# Shaping a minibinder against the chi subunit of DNA polymerase III

The target is the chi subunit of DNA polymerase III from Pseudomonadota, part of the bacterial replication machinery.

Target sequence: MTEVAFHTGVADPLDYACRLLRKAWRQGARAVVTGAPEQLARLDVQLWTFDPGEFIPHARLRVGQQPAPELLRTPIWLADAGAAAPAAPVLVNLGPDGPDDIQRYERVIEIVGPDDEPRRAARQRWRQYEAAGHQVVHHAKA

Starting binder, 80 residues: SKLRELLERGFEVLAVNTNPELPLYLHVRPKEVSDEEIEEVAEIAKELYRERTNKPPRVEVTPEKTAKGIDVIVKVEPKN

This is the structural model for those sequences.
Amino acid sequence: MTEVAFHTGVADPLDYACRLLRKAWRQGARAVVTGAPEQLARLDVQLWTFDPGEFIPHARLRVGQQPAPELLRTPIWLADAGAAAPAAPVLVNLGPDGPDDIQRYERVIEIVGPDDEPRRAARQRWRQYEAAGHQVVHHAKA
Amino acid sequence: SKLRELLERGFEVLAVNTNPELPLYLHVRPKEVSDEEIEEVAEIAKELYRERTNKPPRVEVTPEKTAKGIDVIVKVEPKN
Repeated sequence: MTEVAFHTGVADPLDYACRLLRKAWRQGARAVVTGAPEQLARLDVQLWTFDPGEFIPHARLRVGQQPAPELLRTPIWLADAGAAAPAAPVLVNLGPDGPDDIQRYERVIEIVGPDDEPRRAARQRWRQYEAAGHQVVHHAKA
Repeated sequence: SKLRELLERGFEVLAVNTNPELPLYLHVRPKEVSDEEIEEVAEIAKELYRERTNKPPRVEVTPEKTAKGIDVIVKVEPKN
């Protein structure tokens, strides 16, 4: 079963994602990040500039694109909805839609900003994950 | 392509940033870190840089210890 963790009350979801992905990179982990196209475009730039002393290697994948064969060793992929990102054990979701099939991931990390609409969408995904039998944990941030 | 040249020579390519609003970053993992390999990566990075601008390049090369060994990061930006 996939473990699901919701991180809620996150004031700046993109900054939070950068910190989480830096930790994943330092630990040698692979991850896929999903979100709205605009969120992923901003995250892409932010990951290059976030830490001037440590570059977090990543690539962006748009719908209809195949991962470039030269980049198959890239550990972190920012994937538009419907894009076929390389396999990874961890999914980080920033967007309002959840992944279609979370069973292929070992962990799903949901990052939820403070606004009402994202919180309501996240509650709905939470109920869906529990109904499907996944273990869900909650990390409320103040 | 220039990235394929790196692969054929035994490098792994972890990332490349081609956004013209940012410095070019080329992050590779060589089989061994040597002066010859570093010069080769720097030259390929400059070729990628020249695809987007004619400005004279300033090149910085940084070795970085990682969980998988030593990587080489090449940063190319306009000379000021």

The site on the target combines helical residues, including Trp25, Val45 and Trp48, with loops carrying Glu54, Phe55, Pro57 and the stretch from Glu70 to Pro75. All structures and binding effects here are computed estimates that experiments would have to confirm.

Each step edits the current lead, and its edits carry forward only if the variant is predicted to do better.

## Step 1

Following p.Leu7Met + p.Leu14Glu, predicted binding falls sharply. In the current lead, Leu7 in the first helix rests against the target's Glu70, and Leu14 in the first strand against its Trp25 and Arg73. The variant cannot be placed reliably, but a charge replacing leucine beside a tryptophan is a plausible culprit.

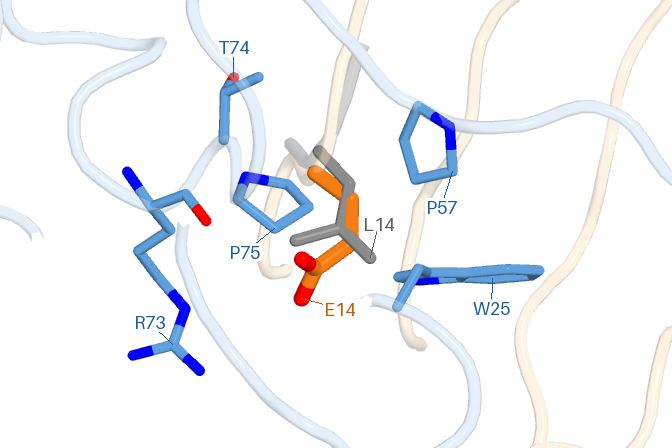
Position 14 in p.Leu14Glu, with the old side chain gray, the new one orange, and target residues including Trp25 and Arg73 blue. Here and below, any dashes link polar atoms that lie close in one sampled model; the text follows the consensus of the predictions, so the two can differ.

## Step 2

With p.Asn17Asp + p.Tyr25His, the binder is likely far poorer than the current lead. Loop residue Asn17 and second-strand Tyr25 both lie against the target's Trp48, and the tyrosine also meets its Phe55. No dependable complex emerges; an added charge and a smaller, more polar ring may both suit this aromatic surface badly.

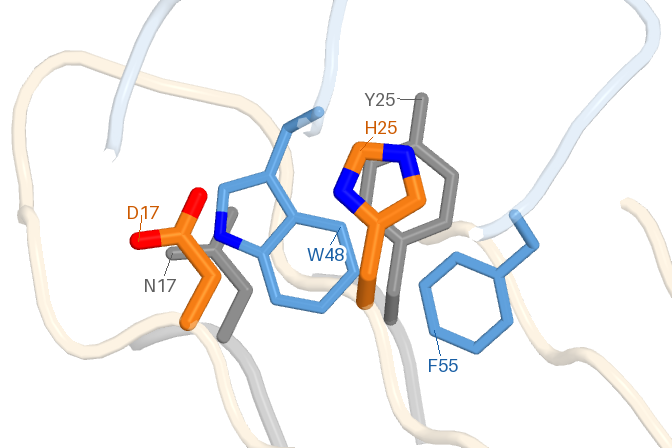
The p.Asn17Asp and p.Tyr25His edits with the target's Trp48 and Phe55.

## Step 3

Once p.Ala15Gly + p.Ala67Pro is introduced, the binder is expected to hold much more loosely. Ala15, in the first strand, sets its methyl against the target's Trp48 and Pro57, which glycine only grazes. Proline removes the binder loop's faint contact with the target's Arg26 and Gly28. Packing also slips at binder positions 12, 22 and 27, though it appears at 64, suggesting a wider shift.

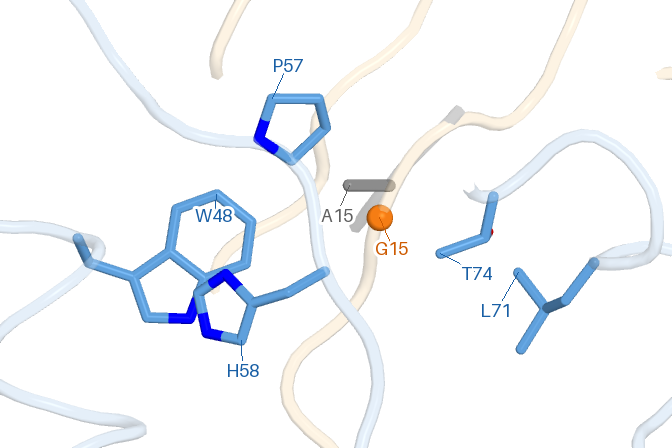
The p.Ala15Gly edit near the target's Trp48 and Pro57.

## Step 4

Against the current lead, p.Val13Leu + p.Arg29Trp comes out far worse in the prediction. Both strand positions start at the fringe, Val13 brushing the target around Leu71 and Arg29 brushing its Trp25. The bulkier variant has no trustworthy bound arrangement, and those light contacts do not explain why.

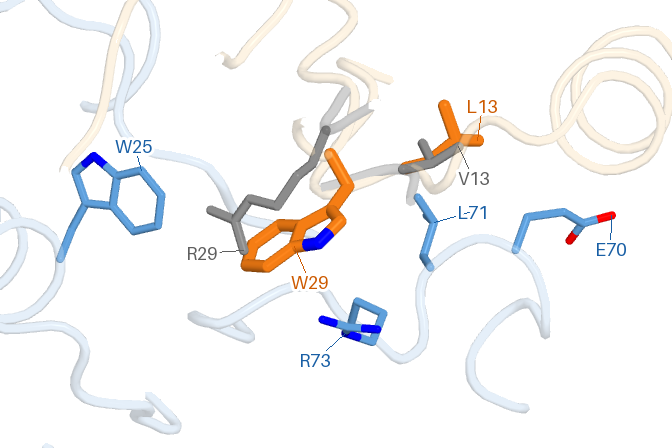
The p.Val13Leu and p.Arg29Trp edits with the target's Trp25, Glu70, Leu71 and Arg73.

## Step 5

The computed verdict on p.Glu12Asp + p.Glu43Arg is an improved binder, which becomes the current lead. In the first strand, the shorter Asp12 keeps glutamate's packing and salt bridge with the target's Arg73. Position 43, in the binder's second helix, has no lasting target contact before or after, so the contacts leave the gain unexplained.

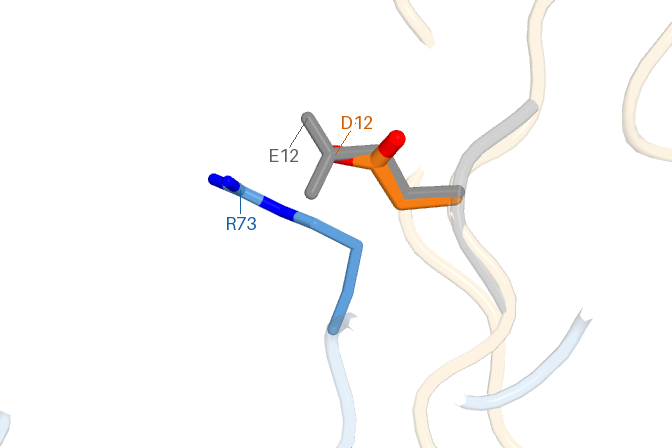
The p.Glu12Asp edit beside the target's Arg73.

## Step 6

For p.Leu3His + p.Ala15Leu, the model expects binding to drop steeply. Leu3, in the first helix, normally leans on the target's Glu70. No reliable complex is found, possibly because leucine overfills the space Ala15 occupies against the target's Trp48 and Pro57.

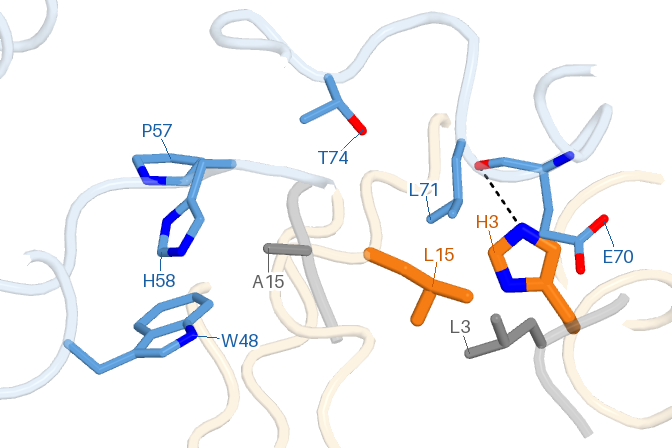
The p.Leu3His and p.Ala15Leu edits with the target's Trp48, Pro57 and Glu70.

## Step 7

Following p.Asp12Gln + p.Leu14His, predicted binding is greatly reduced. Neutral Gln12 gives up the salt bridge to the target's Arg73. His14 keeps the position's backbone hydrogen bond to the target's Thr74 and still meets Arg73, but loses leucine's packing on Trp25 and Pro57. The binder's Val13 also slips off the target's Leu71. Lost charge pairing and lost hydrophobic contact could both contribute.

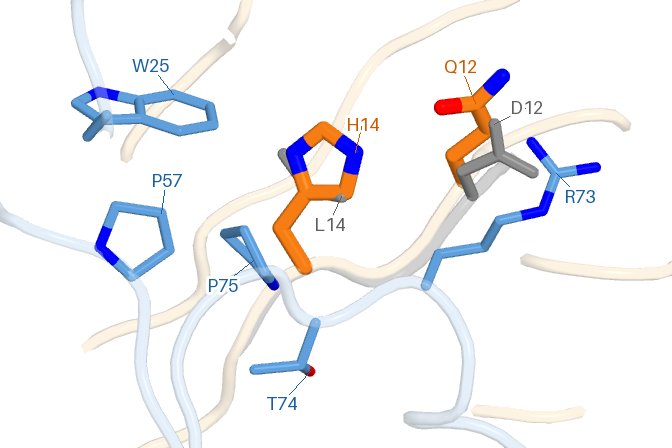
The p.Asp12Gln and p.Leu14His edits near the target's Trp25, Pro57 and Arg73.

## Step 8

With p.Leu3Met + p.Glu64Asp, the binder is likely poorer than the current lead. Met3 meets the target's Glu70 as leucine did. In the third strand, Glu64 sits near a like charge, the target's Glu54, while Asp64 merely skims its Trp25 and Phe55. Easing that repulsion might be expected to help, so the decline has no clear cause.

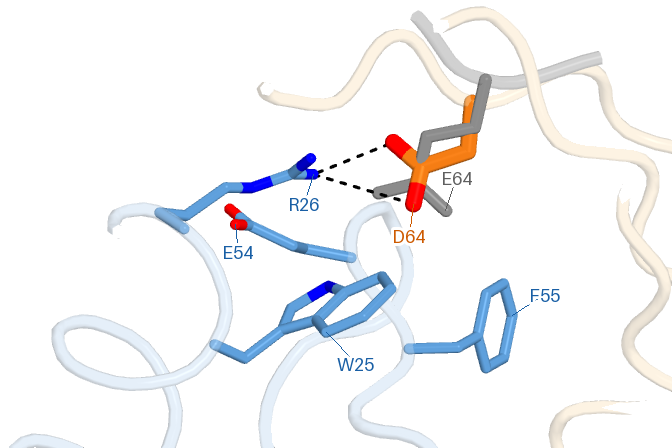
The p.Glu64Asp edit near the target's Trp25, Glu54 and Phe55.

## Step 9

Once p.Ala15Gly + p.Thr18Glu is in place, modelled binding is much looser. Glycine again hardly reaches the target's Trp48 and Pro57, and the binder's Leu22 leaves Trp48. Loop residue Thr18 had no stable contact; Glu18 forms salt bridges to the target's Arg60 and Arg62, though near its acidic Asp44. Even with new backbone hydrogen bonds from binder positions 13 and 16, the gains apparently cannot offset the missing methyl.

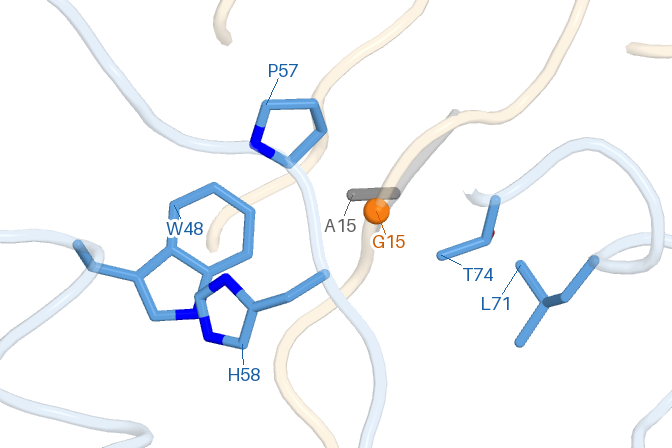
The p.Ala15Gly edit with the target's Trp48, Pro57 and His58.

## Step 10

Compared with the current lead, p.Leu14Val + p.Glu64Asp is predicted to be far worse. Val14 retains the target's Pro57 and the backbone bond to Thr74 but no longer packs against Trp25 or Arg73. Asp64 only brushes the target's Glu54 and Phe55. Since Asp64 accompanied a milder loss in step 8, position 14 probably needs leucine's reach as well as its hydrophobicity.

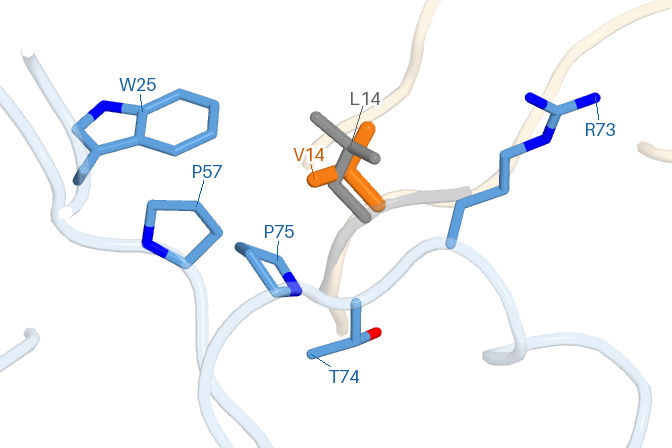
The p.Leu14Val edit with the target's Trp25, Pro57 and Arg73.

## Step 11

The computed verdict on p.Asp12Glu + p.Ile73Leu is an impaired binder. Restored Glu12 keeps the salt bridge to the target's Arg73 but loses the packing there. In the fourth strand, Leu73 meets the target's Phe55 as isoleucine did. Together with step 5, this hints at a preference for aspartate, though neither step isolates it.

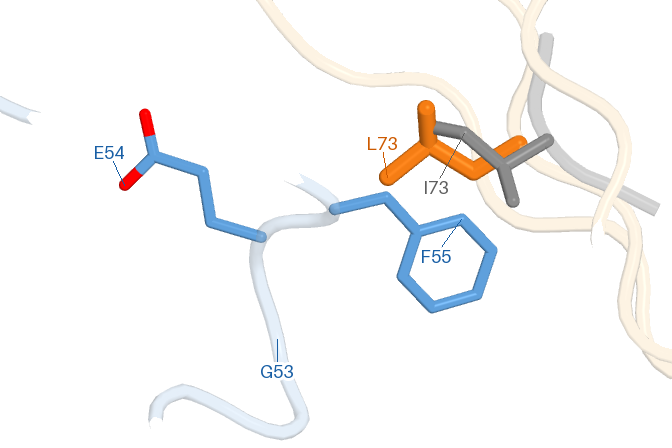
The p.Ile73Leu edit beside the target's Gly53, Glu54 and Phe55.

## Step 12

For p.Leu3Val + p.Ala15Leu, the model expects a large fall in binding. It finds no convincing complex, so valine's fit against the target's Glu70 is unknown. Leu15 has now given this result with different partners, strengthening the inference that the target's Trp48 and Pro57 leave little room.

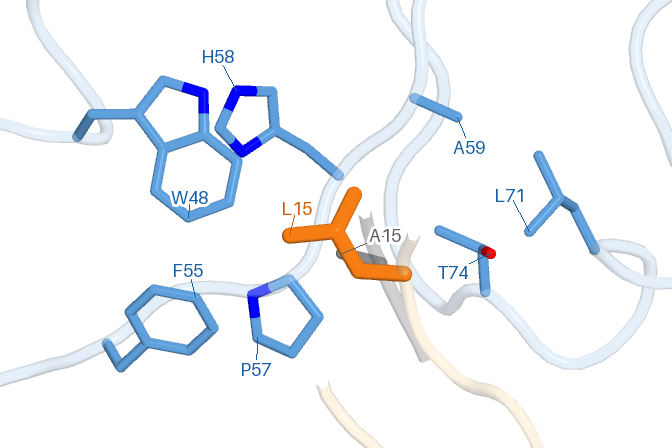
The p.Ala15Leu edit among the target's Trp48, Phe55 and Pro57.

## Step 13

Following p.Leu22Ile + p.Arg29Asn, predicted binding is much weaker. Loop residue Ile22 preserves contact with the target's Val45 and Trp48, while Asn29 loses arginine's light touch on its Trp25. The binder's His27 also leaves that tryptophan as Lys68 moves onto it. This rearrangement may be costly, but the contacts do not show which edit causes it.

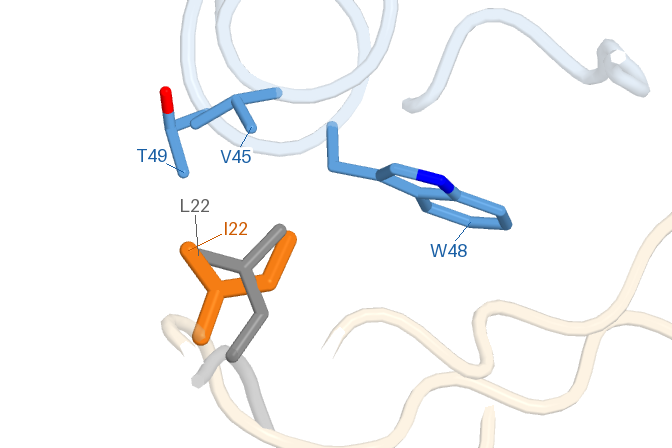
The p.Leu22Ile edit with the target's Val45, Trp48 and Thr49.

## Step 14

With p.Val13Thr + p.Glu64Ala, the binder is likely poorer than the current lead. Thr13 still meets the target's Leu71, but brings a hydroxyl to a hydrophobic neighbour, which may carry a penalty. Ala64 removes the like charge near the target's Glu54 and makes no lasting contact of its own.

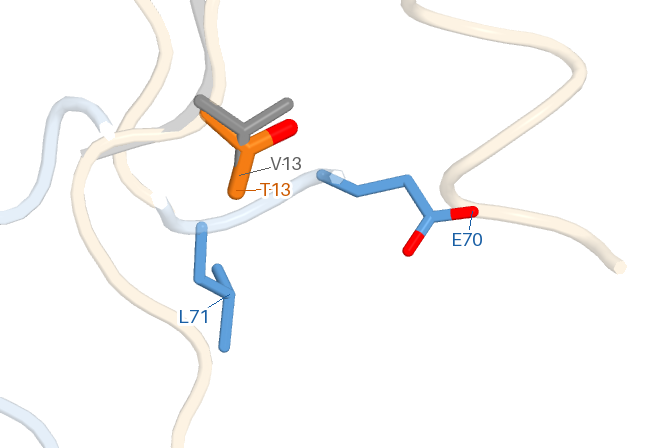
The p.Val13Thr edit beside the target's Glu70 and Leu71.

## Step 15

Once p.Lys68Phe + p.Ile73Gln is introduced, the binder is expected to bind more tightly, and it becomes the current lead. Loop residue Lys68 had no stable contact, whereas Phe68 lies against the target's Gly28, where the absence of a side chain can accommodate a ring. Gln73 keeps the packing on the target's Phe55 and adds a backbone hydrogen bond there that isoleucine's side chain cannot make. The binder's Leu14 also gains the target's Pro75. Either edit, or both, could be responsible.

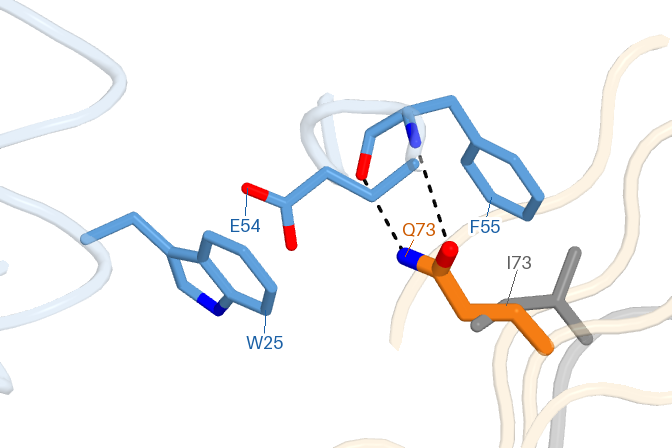
The p.Ile73Gln edit with the target's Trp25, Glu54 and Phe55.

## Step 16

Against the current lead, p.Leu22Gln + p.His27Gln comes out worse in the prediction. Gln22 keeps the target's Val45 but loses Trp48, and second-strand Gln27 keeps its Phe55 and Pro57 but loses Trp25. The binder's Leu14 also releases the target's Pro75. Flexible amides seem to cover these tryptophans less well than a leucine and a ring.

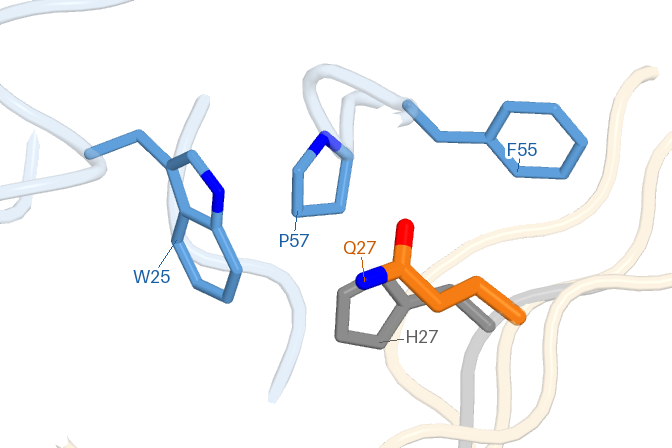
The p.His27Gln edit with the target's Trp25, Phe55 and Pro57.

## Step 17

The computed verdict on p.Thr18Glu + p.Glu64Leu is an improved binder, and both edits are kept. Glu18 has no lasting target contact here, despite its salt bridges in step 9. Leu64 replaces an acid pressed against the target's Glu54 and lightly touches that residue and Trp25. Relieving repulsion may help, but Asp64 and Ala64 appeared in poorer variants, so leucine's bulk or the partner edits may matter too.

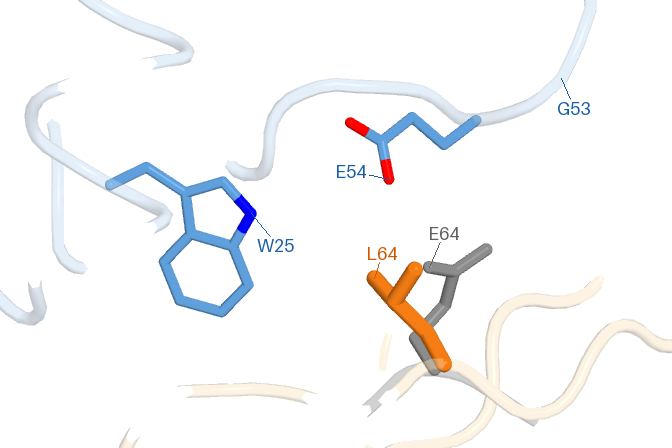
The p.Glu64Leu edit near the target's Trp25, Gly53 and Glu54.

## What this target wants

The best design comes from step 17 and is predicted to bind far better than the start, with a confidently modelled interface. It carries p.Glu12Asp + p.Thr18Glu + p.Glu43Arg + p.Glu64Leu + p.Lys68Phe + p.Ile73Gln.

Final binder: SKLRELLERGFDVLAVNENPELPLYLHVRPKEVSDEEIEEVARIAKELYRERTNKPPRVEVTPLKTAFGIDVQVKVEPKN

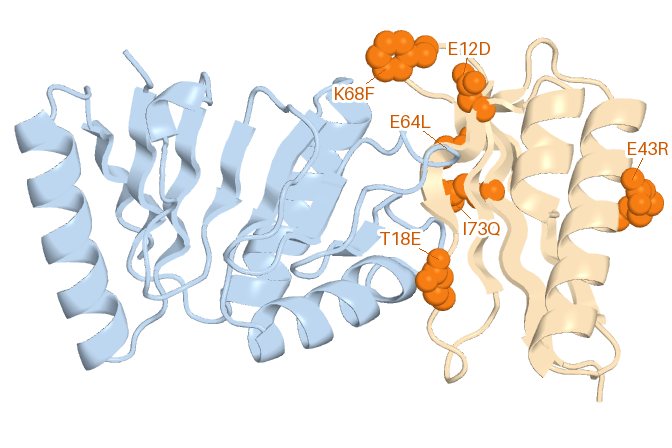
The final complex, with the target pale blue, the binder pale orange, and side chains that differ from the start as orange spheres.

Because edits came in pairs, preferences at single positions remain inferences. The predictions favor a closely fitted first strand: an acid at binder position 12 for the target's Arg73, valine at 13 for its Leu71, leucine at 14 for its Trp25, and alanine at 15 for its Trp48 and Pro57.

Around that strand, they favor keeping the binder's Asn17, Leu22, Tyr25 and His27 over the target's hydrophobic patch, and Leu3, Arg4 and Leu7 around its Glu70. At the edge, they favor an aromatic ring at 68 against the target's Gly28, a hydrogen-bonding glutamine at 73 for its Phe55 backbone, and leucine at 64 near its Glu54.

The changes they argue against are shrinking or enlarging the binder's Ala15, making its Leu14 shorter or polar, removing the charge at position 12, and uncovering the target's Trp25 or Trp48.